The binder covers a largely helical surface of a histidine phosphatase family protein from Microbacteriaceae, where aromatic side chains lie among charged ones and loops flank the helices. The binder is an antibody Fv, numbered sequentially along each chain rather than by an antibody scheme.

Target sequence: MSRTLHIMRHAKSDWSTGEPDHERPLNGRGRKDALAAGRYLASFGRSIDRVLSSSSTRTRETWARVEQEGVSANSIEFLDAIYEASTASALRLLREVPNDAQSVLWLGHFPTVEDLVFTLGQPDDNPAWQRISEKYPTSAIATLEFDGEWSILARESCQLIDFVIPRG

Starting design: VH: QVQLQQSGPELVRPGVSVKISCKGSGYTFTDKGLHWVKQSHAESLEWIGVIIYNFRLPNYNQKFKDKATMTVDISSSTAYLELARLTSEDSAIYYCARGIGPFRIFDYWGQGTLVTVSS VL: DIVMTQTPKFLLVSAGDKVTITCKASQSIEGMVTWYQQKPGQSPKLLIYYASNRYAGVPDRFTGSGYGTDFTFTISTVQAEDLAVYFCQQGDELPITFGGGTKVEIK

Folding the sequences together gives this model.
Amino acid sequence: MSRTLHIMRHAKSDWSTGEPDHERPLNGRGRKDALAAGRYLASFGRSIDRVLSSSSTRTRETWARVEQEGVSANSIEFLDAIYEASTASALRLLREVPNDAQSVLWLGHFPTVEDLVFTLGQPDDNPAWQRISEKYPTSAIATLEFDGEWSILARESCQLIDFVIPRG
Amino acid sequence: QVQLQQSGPELVRPGVSVKISCKGSGYTFTDKGLHWVKQSHAESLEWIGVIIYNFRLPNYNQKFKDKATMTVDISSSTAYLELARLTSEDSAIYYCARGIGPFRIFDYWGQGTLVTVSS
Amino acid sequence: DIVMTQTPKFLLVSAGDKVTITCKASQSIEGMVTWYQQKPGQSPKLLIYYASNRYAGVPDRFTGSGYGTDFTFTISTVQAEDLAVYFCQQGDELPITFGGGTKVEIK
Repeated sequence: MSRTLHIMRHAKSDWSTGEPDHERPLNGRGRKDALAAGRYLASFGRSIDRVLSSSSTRTRETWARVEQEGVSANSIEFLDAIYEASTASALRLLREVPNDAQSVLWLGHFPTVEDLVFTLGQPDDNPAWQRISEKYPTSAIATLEFDGEWSILARESCQLIDFVIPRG
Repeated sequence: QVQLQQSGPELVRPGVSVKISCKGSGYTFTDKGLHWVKQSHAESLEWIGVIIYNFRLPNYNQKFKDKATMTVDISSSTAYLELARLTSEDSAIYYCARGIGPFRIFDYWGQGTLVTVSS
Repeated sequence: DIVMTQTPKFLLVSAGDKVTITCKASQSIEGMVTWYQQKPGQSPKLLIYYASNRYAGVPDRFTGSGYGTDFTFTISTVQAEDLAVYFCQQGDELPITFGGGTKVEIK
């Protein structure tokens, strides 16, 4: 009864427009990379049961490109609470996921995405830990697995399966 | 009450090694990255490296890779920085610092350890 | 390595003046800049993180702004106790790098 949690940082955004941070859109590179992220997520051969996304423009646009590559979600929530989530508040949201969900995508922002991975992951000899510690770039996705209910998510409760940096 | 307590000043001759310590208290020592930073007389701060203990991940600044060795003793919540083959260029204040968030924002610093290399 | 170019190196000001310090990163670090204060004989203290967020207990006369490569740190009405060296730091990627510091003196 393995459950899967994908932790994704939004794709590269455009900061030249003078818009408020919450409203900054993806740039051209970010749109291509988000499509590549979609192809990676599609390779799992299943829909994502729940998407928990920040409400910002850049996370919404990232999801739109992921979806364009054939990834579907059984439910998707765009939450202001994720936009500036602390690690503690992120864990609370994840622990509230219903147990009929087997796969979740957390689509959010640095630094919380990296801190979640280092909080939830069991230390092991996976070389991906070195790469994550150096940088969690835009569009990057960590894939974690664990057994049991979402409410058990805690420090070191997950195994790191993969860390990818999709590029279009 | 997070606290990082460093060992006292060192006066040493060129060519020897020195090992300085940083004892953490008031938090779970293994939950955070512990960084080392050099401050020379030129009013510059240089990052030496970080160790994330639970993941056994030392990351060194390439400039210090052959100079510095970072280790941790869990049972005493103490980190160590060993500096090898000292020269006058190694004379500086050395800080340990705790990283928060993604391990790259230093919310608590030790008091610093002055290392003086003299002939 | 990301170079943080900090200016000016030195400011001599009067109490009540506005202090402005800038840092320019050699590549985009988005909002991943941190500002520290180091008073004489003390360790650095965290003031501002993620470009604009004040750390707990930091007075509101200290502000930060910027995104991408250009960042600004401001003391709106400098006080005598603000005599220090101020440093910017990027946290976007390893190795962590610092600006060259700005010494602020109060006459």

All structures are predictions, and every binding outcome is computed from them rather than measured. Each round alters the parent, the best design so far.

## Round 1

Heavy-chain I52->R, P102->F and R104->I replace residues that touch, respectively, target F118; F110, P111 and E114; and F110, E114, S133 and E134. Together they render the binder far less sticky in the prediction. No reliable pose emerges, though losing R104's salt bridge to target E114 plausibly contributes.

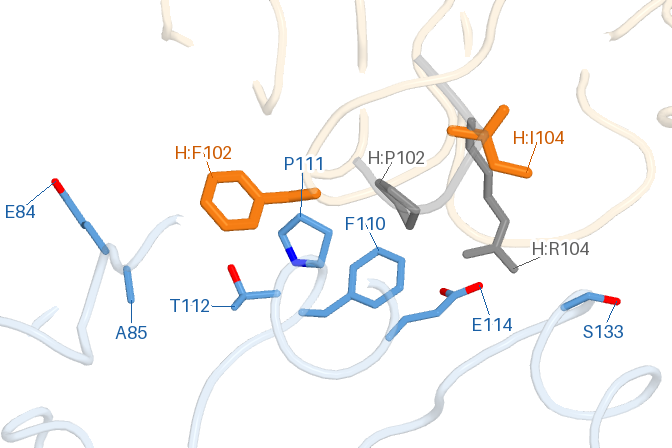
Heavy-chain P102->F and R104->I, overlaid on the parent's pose near target F110 and E114, with old side chains gray, new ones orange and target residues blue. Throughout, dashed lines are the polar contacts of just the one model drawn; only those that persist from model to model count as bonds in the text.

## Round 2

Heavy-chain F55->S replaces a ring lying against target F118, P123 and W129. Heavy-chain P58->Q and light-chain Y50->M alter residues that graze target Q130 and rest on P111, respectively. Predicted binding deteriorates. Heavy-chain S55 only brushes target P123, and light-chain M50 only F110, suggesting that aromatic packing is missed.

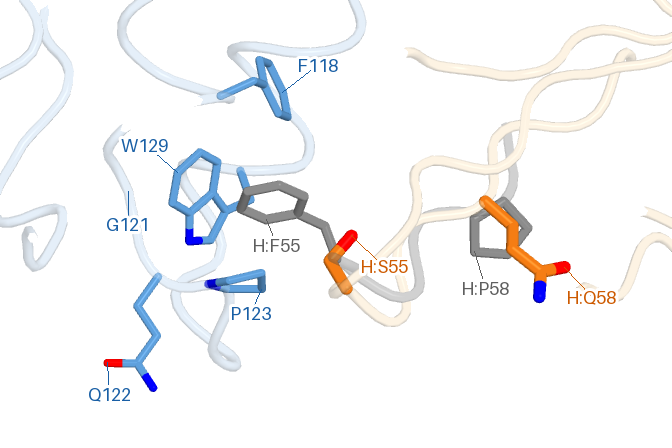
Heavy-chain F55->S and P58->Q, with target F118, P123 and W129.

## Round 3

Heavy-chain F55->P and R104->W replace the ring on target F118 and the salt bridge to E114. Computed binding is sharply down. The pose is uncertain, but proline lacks phenylalanine's reach and tryptophan lacks arginine's charge, so either could matter.

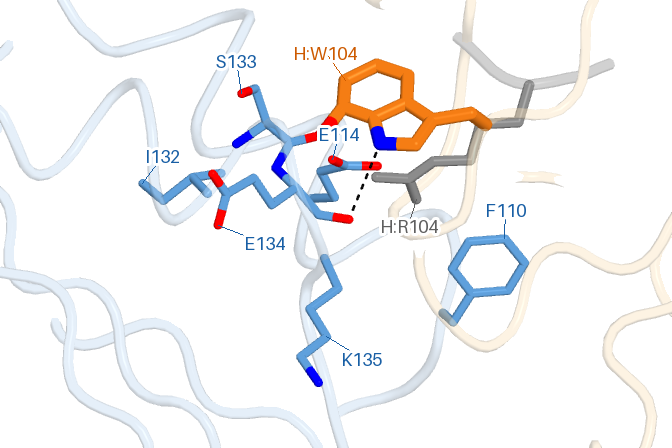
Heavy-chain R104->W, with target F110, E114 and S133.

## Round 4

Heavy-chain F55->I and R104->S revisit those contacts, while heavy-chain N59->R replaces a hydrogen-bond partner of target Q130 and S133. The modelled complex is much weaker. Without a dependable pose, the loss cannot be apportioned.

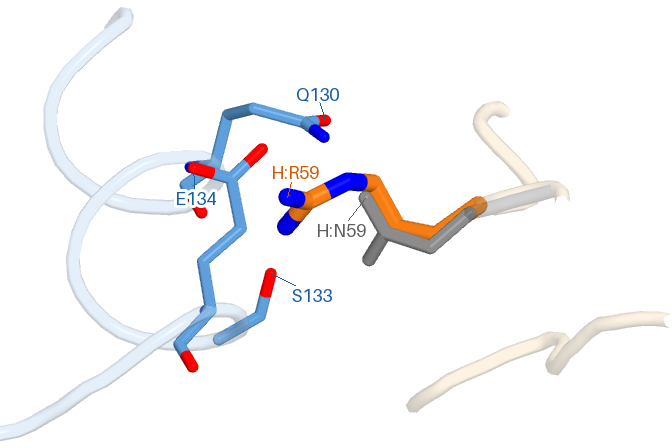
Heavy-chain N59->R, overlaid on the parent's pose near target Q130, S133 and E134.

## Round 5

Heavy-chain F55->Y adds a hydroxyl to the ring beside target F118, P123 and W129, and light-chain M32->L alters a contact with F110. With both introduced, binding is expected to weaken greatly. No trustworthy pose results; the hydroxyl may suit that nonpolar patch poorly, but leucine could share responsibility.

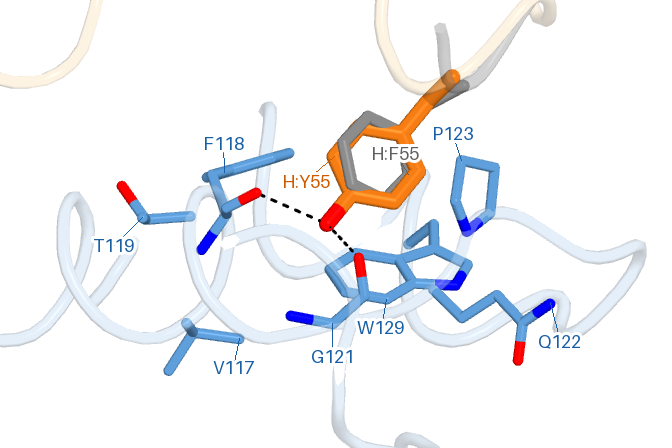
Heavy-chain F55->Y, with target F118, P123 and W129.

## Round 6

Heavy-chain D31->E, G101->S and P102->V alter, respectively, a salt bridge to target R155, a faint contact with D115, and packing on F110, P111 and E114. The combination improves predicted binding and becomes the parent. Heavy-chain E31 keeps the salt bridge, while S101 and V102 only skim target D115. These contacts do not explain the gain.

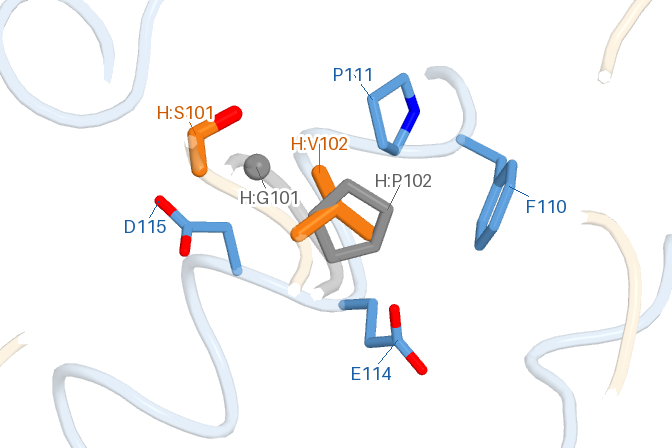
Heavy-chain P102->V and G101->S, with target P111, E114 and D115.

## Round 7

Heavy-chain P58->T alters a residue grazing target Q130, and light-chain G31->K adds a side chain where there is no lasting contact. The pair renders the binder stickier in the model and is carried forward.

Light-chain K31 forms a salt bridge with target E84, a likely benefit, while heavy-chain T58 still grazes Q130. Heavy-chain R56 also pairs with target D125 and light-chain Y67 reaches D21, although heavy-chain I52 leaves F118.

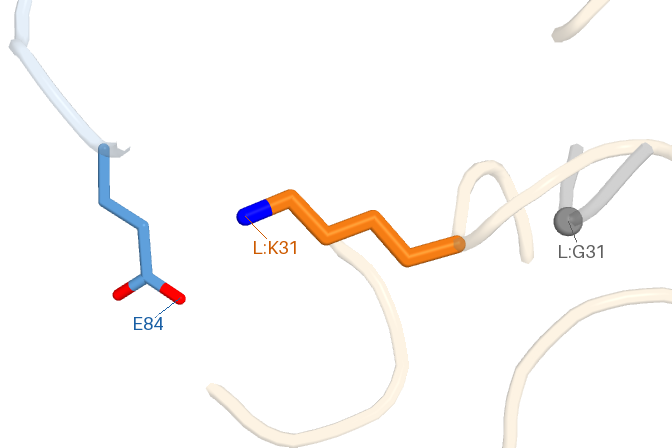
Light-chain G31->K, with target E84.

## Round 8

Heavy-chain F55->R and R56->G replace the ring on target F118 and the salt bridge to D125. Light-chain L94->E alters a residue packed against target E134. Predicted binding deteriorates severely.

Heavy-chain R55 still touches target F118 and W129 and gains backbone hydrogen bonds, but G56 loses contact. Light-chain E94 brings negative charge beside target E134, so repulsion probably compounds the lost salt bridge.

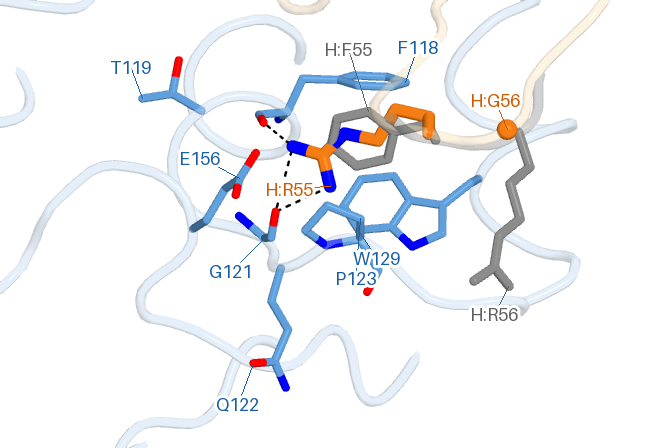
Heavy-chain F55->R and R56->G, with target F118, G121 and W129.

## Round 9

Heavy-chain L57->I alters packing on target F118, W129 and Q130, and heavy-chain S101->R replaces this parent's hydrogen bond to D115. Light-chain G91->R enlarges a residue skimming target F110. Computed binding is down.

Heavy-chain I57 retains target F118 and W129, but neither new arginine makes a firm contact. Their bulk may disturb the neighboring heavy-chain F103 and R104, which lose packing on target S133 and F110.

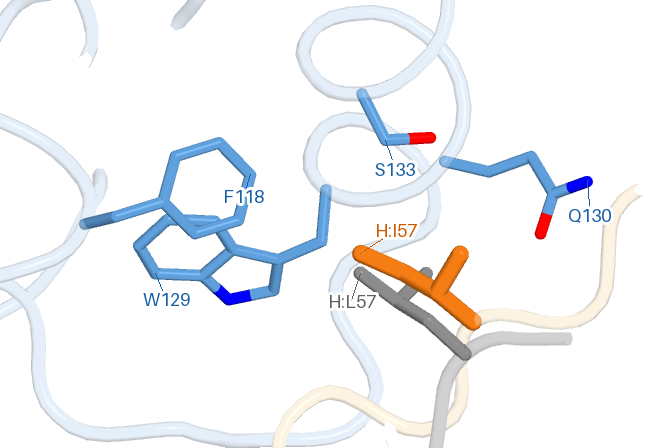
Heavy-chain L57->I, with target F118, W129, Q130 and S133.

## Round 10

Heavy-chain T58->H and N59->R alter a faint contact with target Q130 and hydrogen bonds to Q130 and S133. Light-chain L94->E replaces a residue that packs and backbone-bonds with target E134. The predicted complex is weaker.

Heavy-chain R59 keeps a bond to target S133, but H58 loses contact and light-chain E94 slips from E134. Charge mismatch is again plausible.

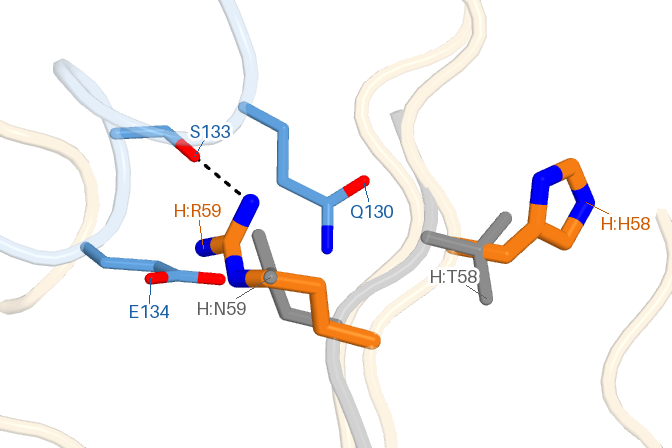
Heavy-chain N59->R and T58->H, with target Q130, S133 and E134.

## Round 11

Heavy-chain N54->I, F103->Y and R104->Y replace, respectively, a residue grazing target P123 and E156, a ring on F118 and S133, and the partner of E114. Binding is expected to weaken drastically.

Heavy-chain I54 packs on target P123, but Y103 loses F118. Heavy-chain Y104 hydrogen-bonds to target E114, which may be a poor substitute for a charge pair.

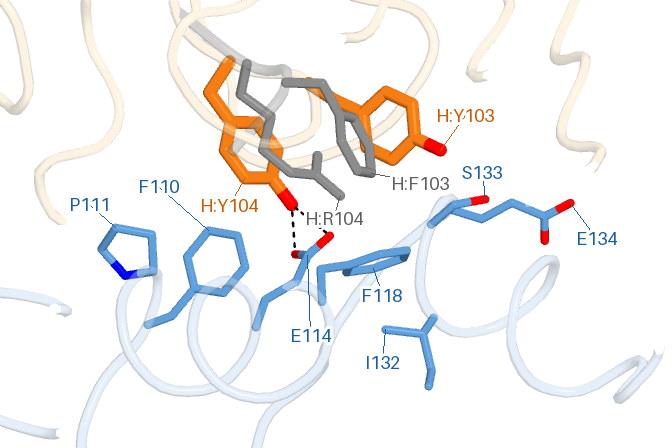
Heavy-chain R104->Y and F103->Y, with target F110, E114, F118 and S133.

## Round 12

Light-chain E30->D and E93->S alter salt bridges to target R9 and K135, while light-chain G91->V enlarges the residue near F110. The set leaves predicted binding about the same, and the parent stays.

Light-chain D30 keeps its salt bridge, V91 only grazes target F110, and S93 still touches K135. The charge at light-chain 93 appears dispensable here, perhaps because neighboring D92 also pairs with that lysine.

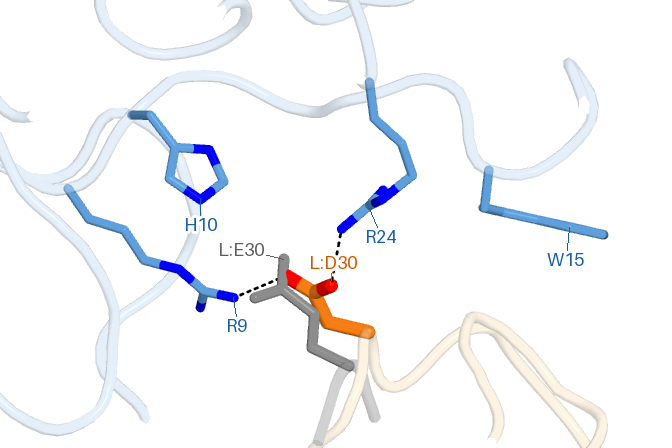
Light-chain E30->D, with target R9 and W15.

## Round 13

Heavy-chain V102->F and F103->P replace residues contacting target E114 and D115, and F118 and S133, respectively. Light-chain L94->P alters the contact with target E134. These changes render the modelled binder less sticky.

Heavy-chain F102 takes over target F118, while P103 makes only glancing contacts. Light-chain P94, lacking an amide hydrogen, loses the backbone bond to target E134, which likely adds to the cost.

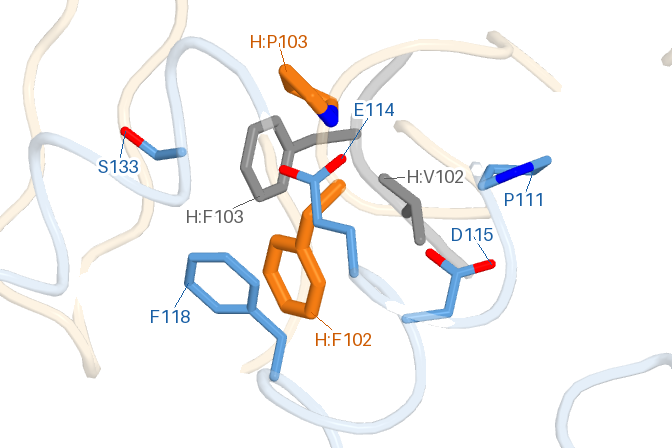
Heavy-chain V102->F and F103->P, with target E114, D115 and F118.

## Round 14

Heavy-chain R104->E reverses the charge facing target E114, and light-chain Y50->Q replaces the ring on P111. Predicted binding deteriorates. Heavy-chain E104 sits near target D115, probably exchanging attraction for repulsion, and light-chain Q50 scarcely reaches P111.

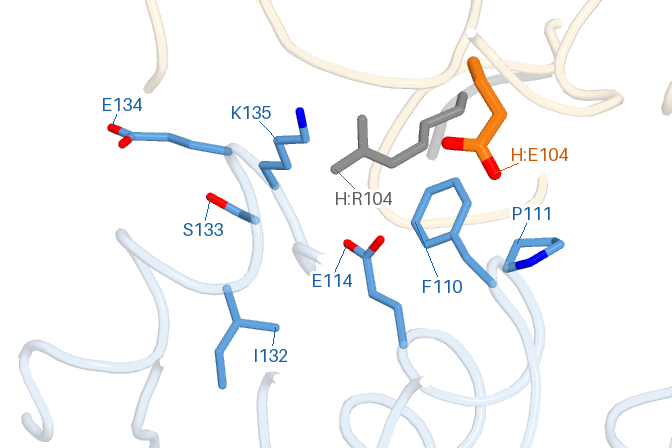
Heavy-chain R104->E, with target F110, E114 and S133.

## Round 15

Light-chain M32->L alters packing on target F110 and P111, while light-chain D92->V and E93->W replace both acids paired with K135. Computed binding is down.

Light-chain L32 retains only target F110, V92 grazes it, and W93 rests on K135. Light-chain L94 also loses its backbone bond. Compared with round 12, this suggests that target K135 needs at least one acidic partner.

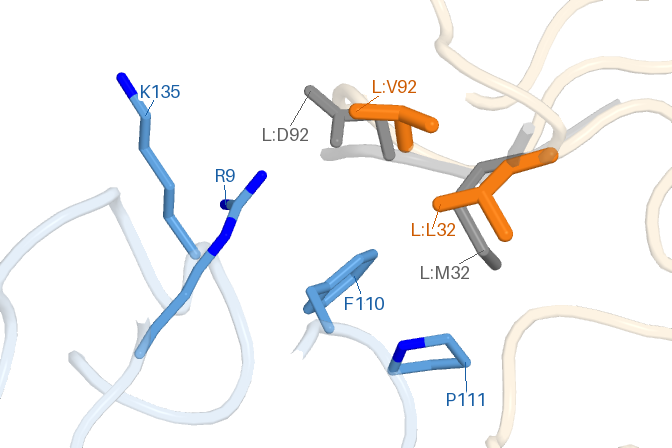
Light-chain M32->L and D92->V, with target F110, P111 and K135.

## Round 16

Heavy-chain I52->L, Y53->P and I100->L alter residues with no persistent target contact in the parent. The predicted complex is tighter, and the changes are kept.

Only heavy-chain L52 reaches the target, packing on F118. Heavy-chain N54, L57 and T58 gain contacts with target E156, S133 and Q130, respectively, while heavy-chain R56's salt bridge and light-chain Y67's hydrogen bond to D21 lapse. Proline may reshape the heavy-chain CDR2 loop, but its effect is not isolated.

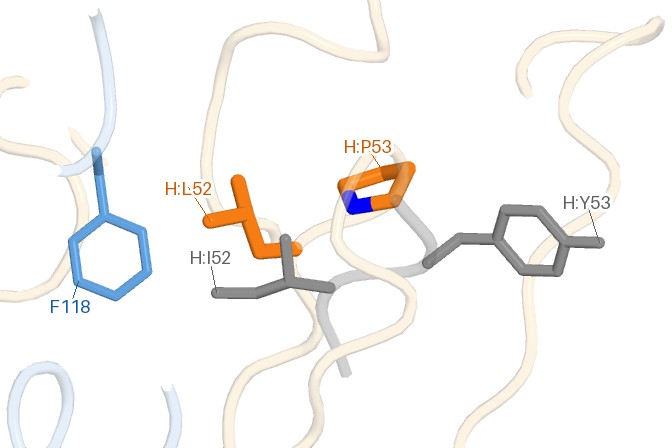
Heavy-chain I52->L and Y53->P, with target F118.

## What the predictions favor

The best design combines the changes of rounds 6, 7 and 16. Its predicted binding is far better than the start's, with a confidently modelled interface.

Final design: VH: QVQLQQSGPELVRPGVSVKISCKGSGYTFTEKGLHWVKQSHAESLEWIGVILPNFRLTNYNQKFKDKATMTVDISSSTAYLELARLTSEDSAIYYCARGLSVFRIFDYWGQGTLVTVSS VL: DIVMTQTPKFLLVSAGDKVTITCKASQSIEKMVTWYQQKPGQSPKLLIYYASNRYAGVPDRFTGSGYGTDFTFTISTVQAEDLAVYFCQQGDELPITFGGGTKVEIK

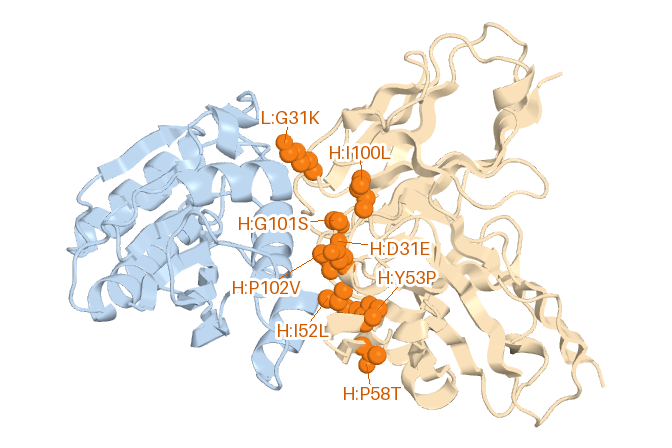
The final complex, with the target pale blue, the binder pale orange and side chains differing from the start as orange spheres.

Because changes come in groups, preferences at single positions are inferences. The predictions favor nonpolar side chains around target F118, supplied by heavy-chain L52, F55, L57 and F103, and packing on target F110 and P111 by light-chain M32 and Y50.

They also favor complementary charge: heavy-chain R104 at target E114, light-chain K31 at D21 and E84, and acids at heavy-chain 31 and light-chain 30 and 92 for target R155, R9 and K135. Light-chain L94 adds a backbone hydrogen bond to target E134.

The changes to avoid are replacing heavy-chain F55 or R104, placing an acid or proline at light-chain 94, and removing both acids beside target K135; every variant that does so is predicted to bind less well.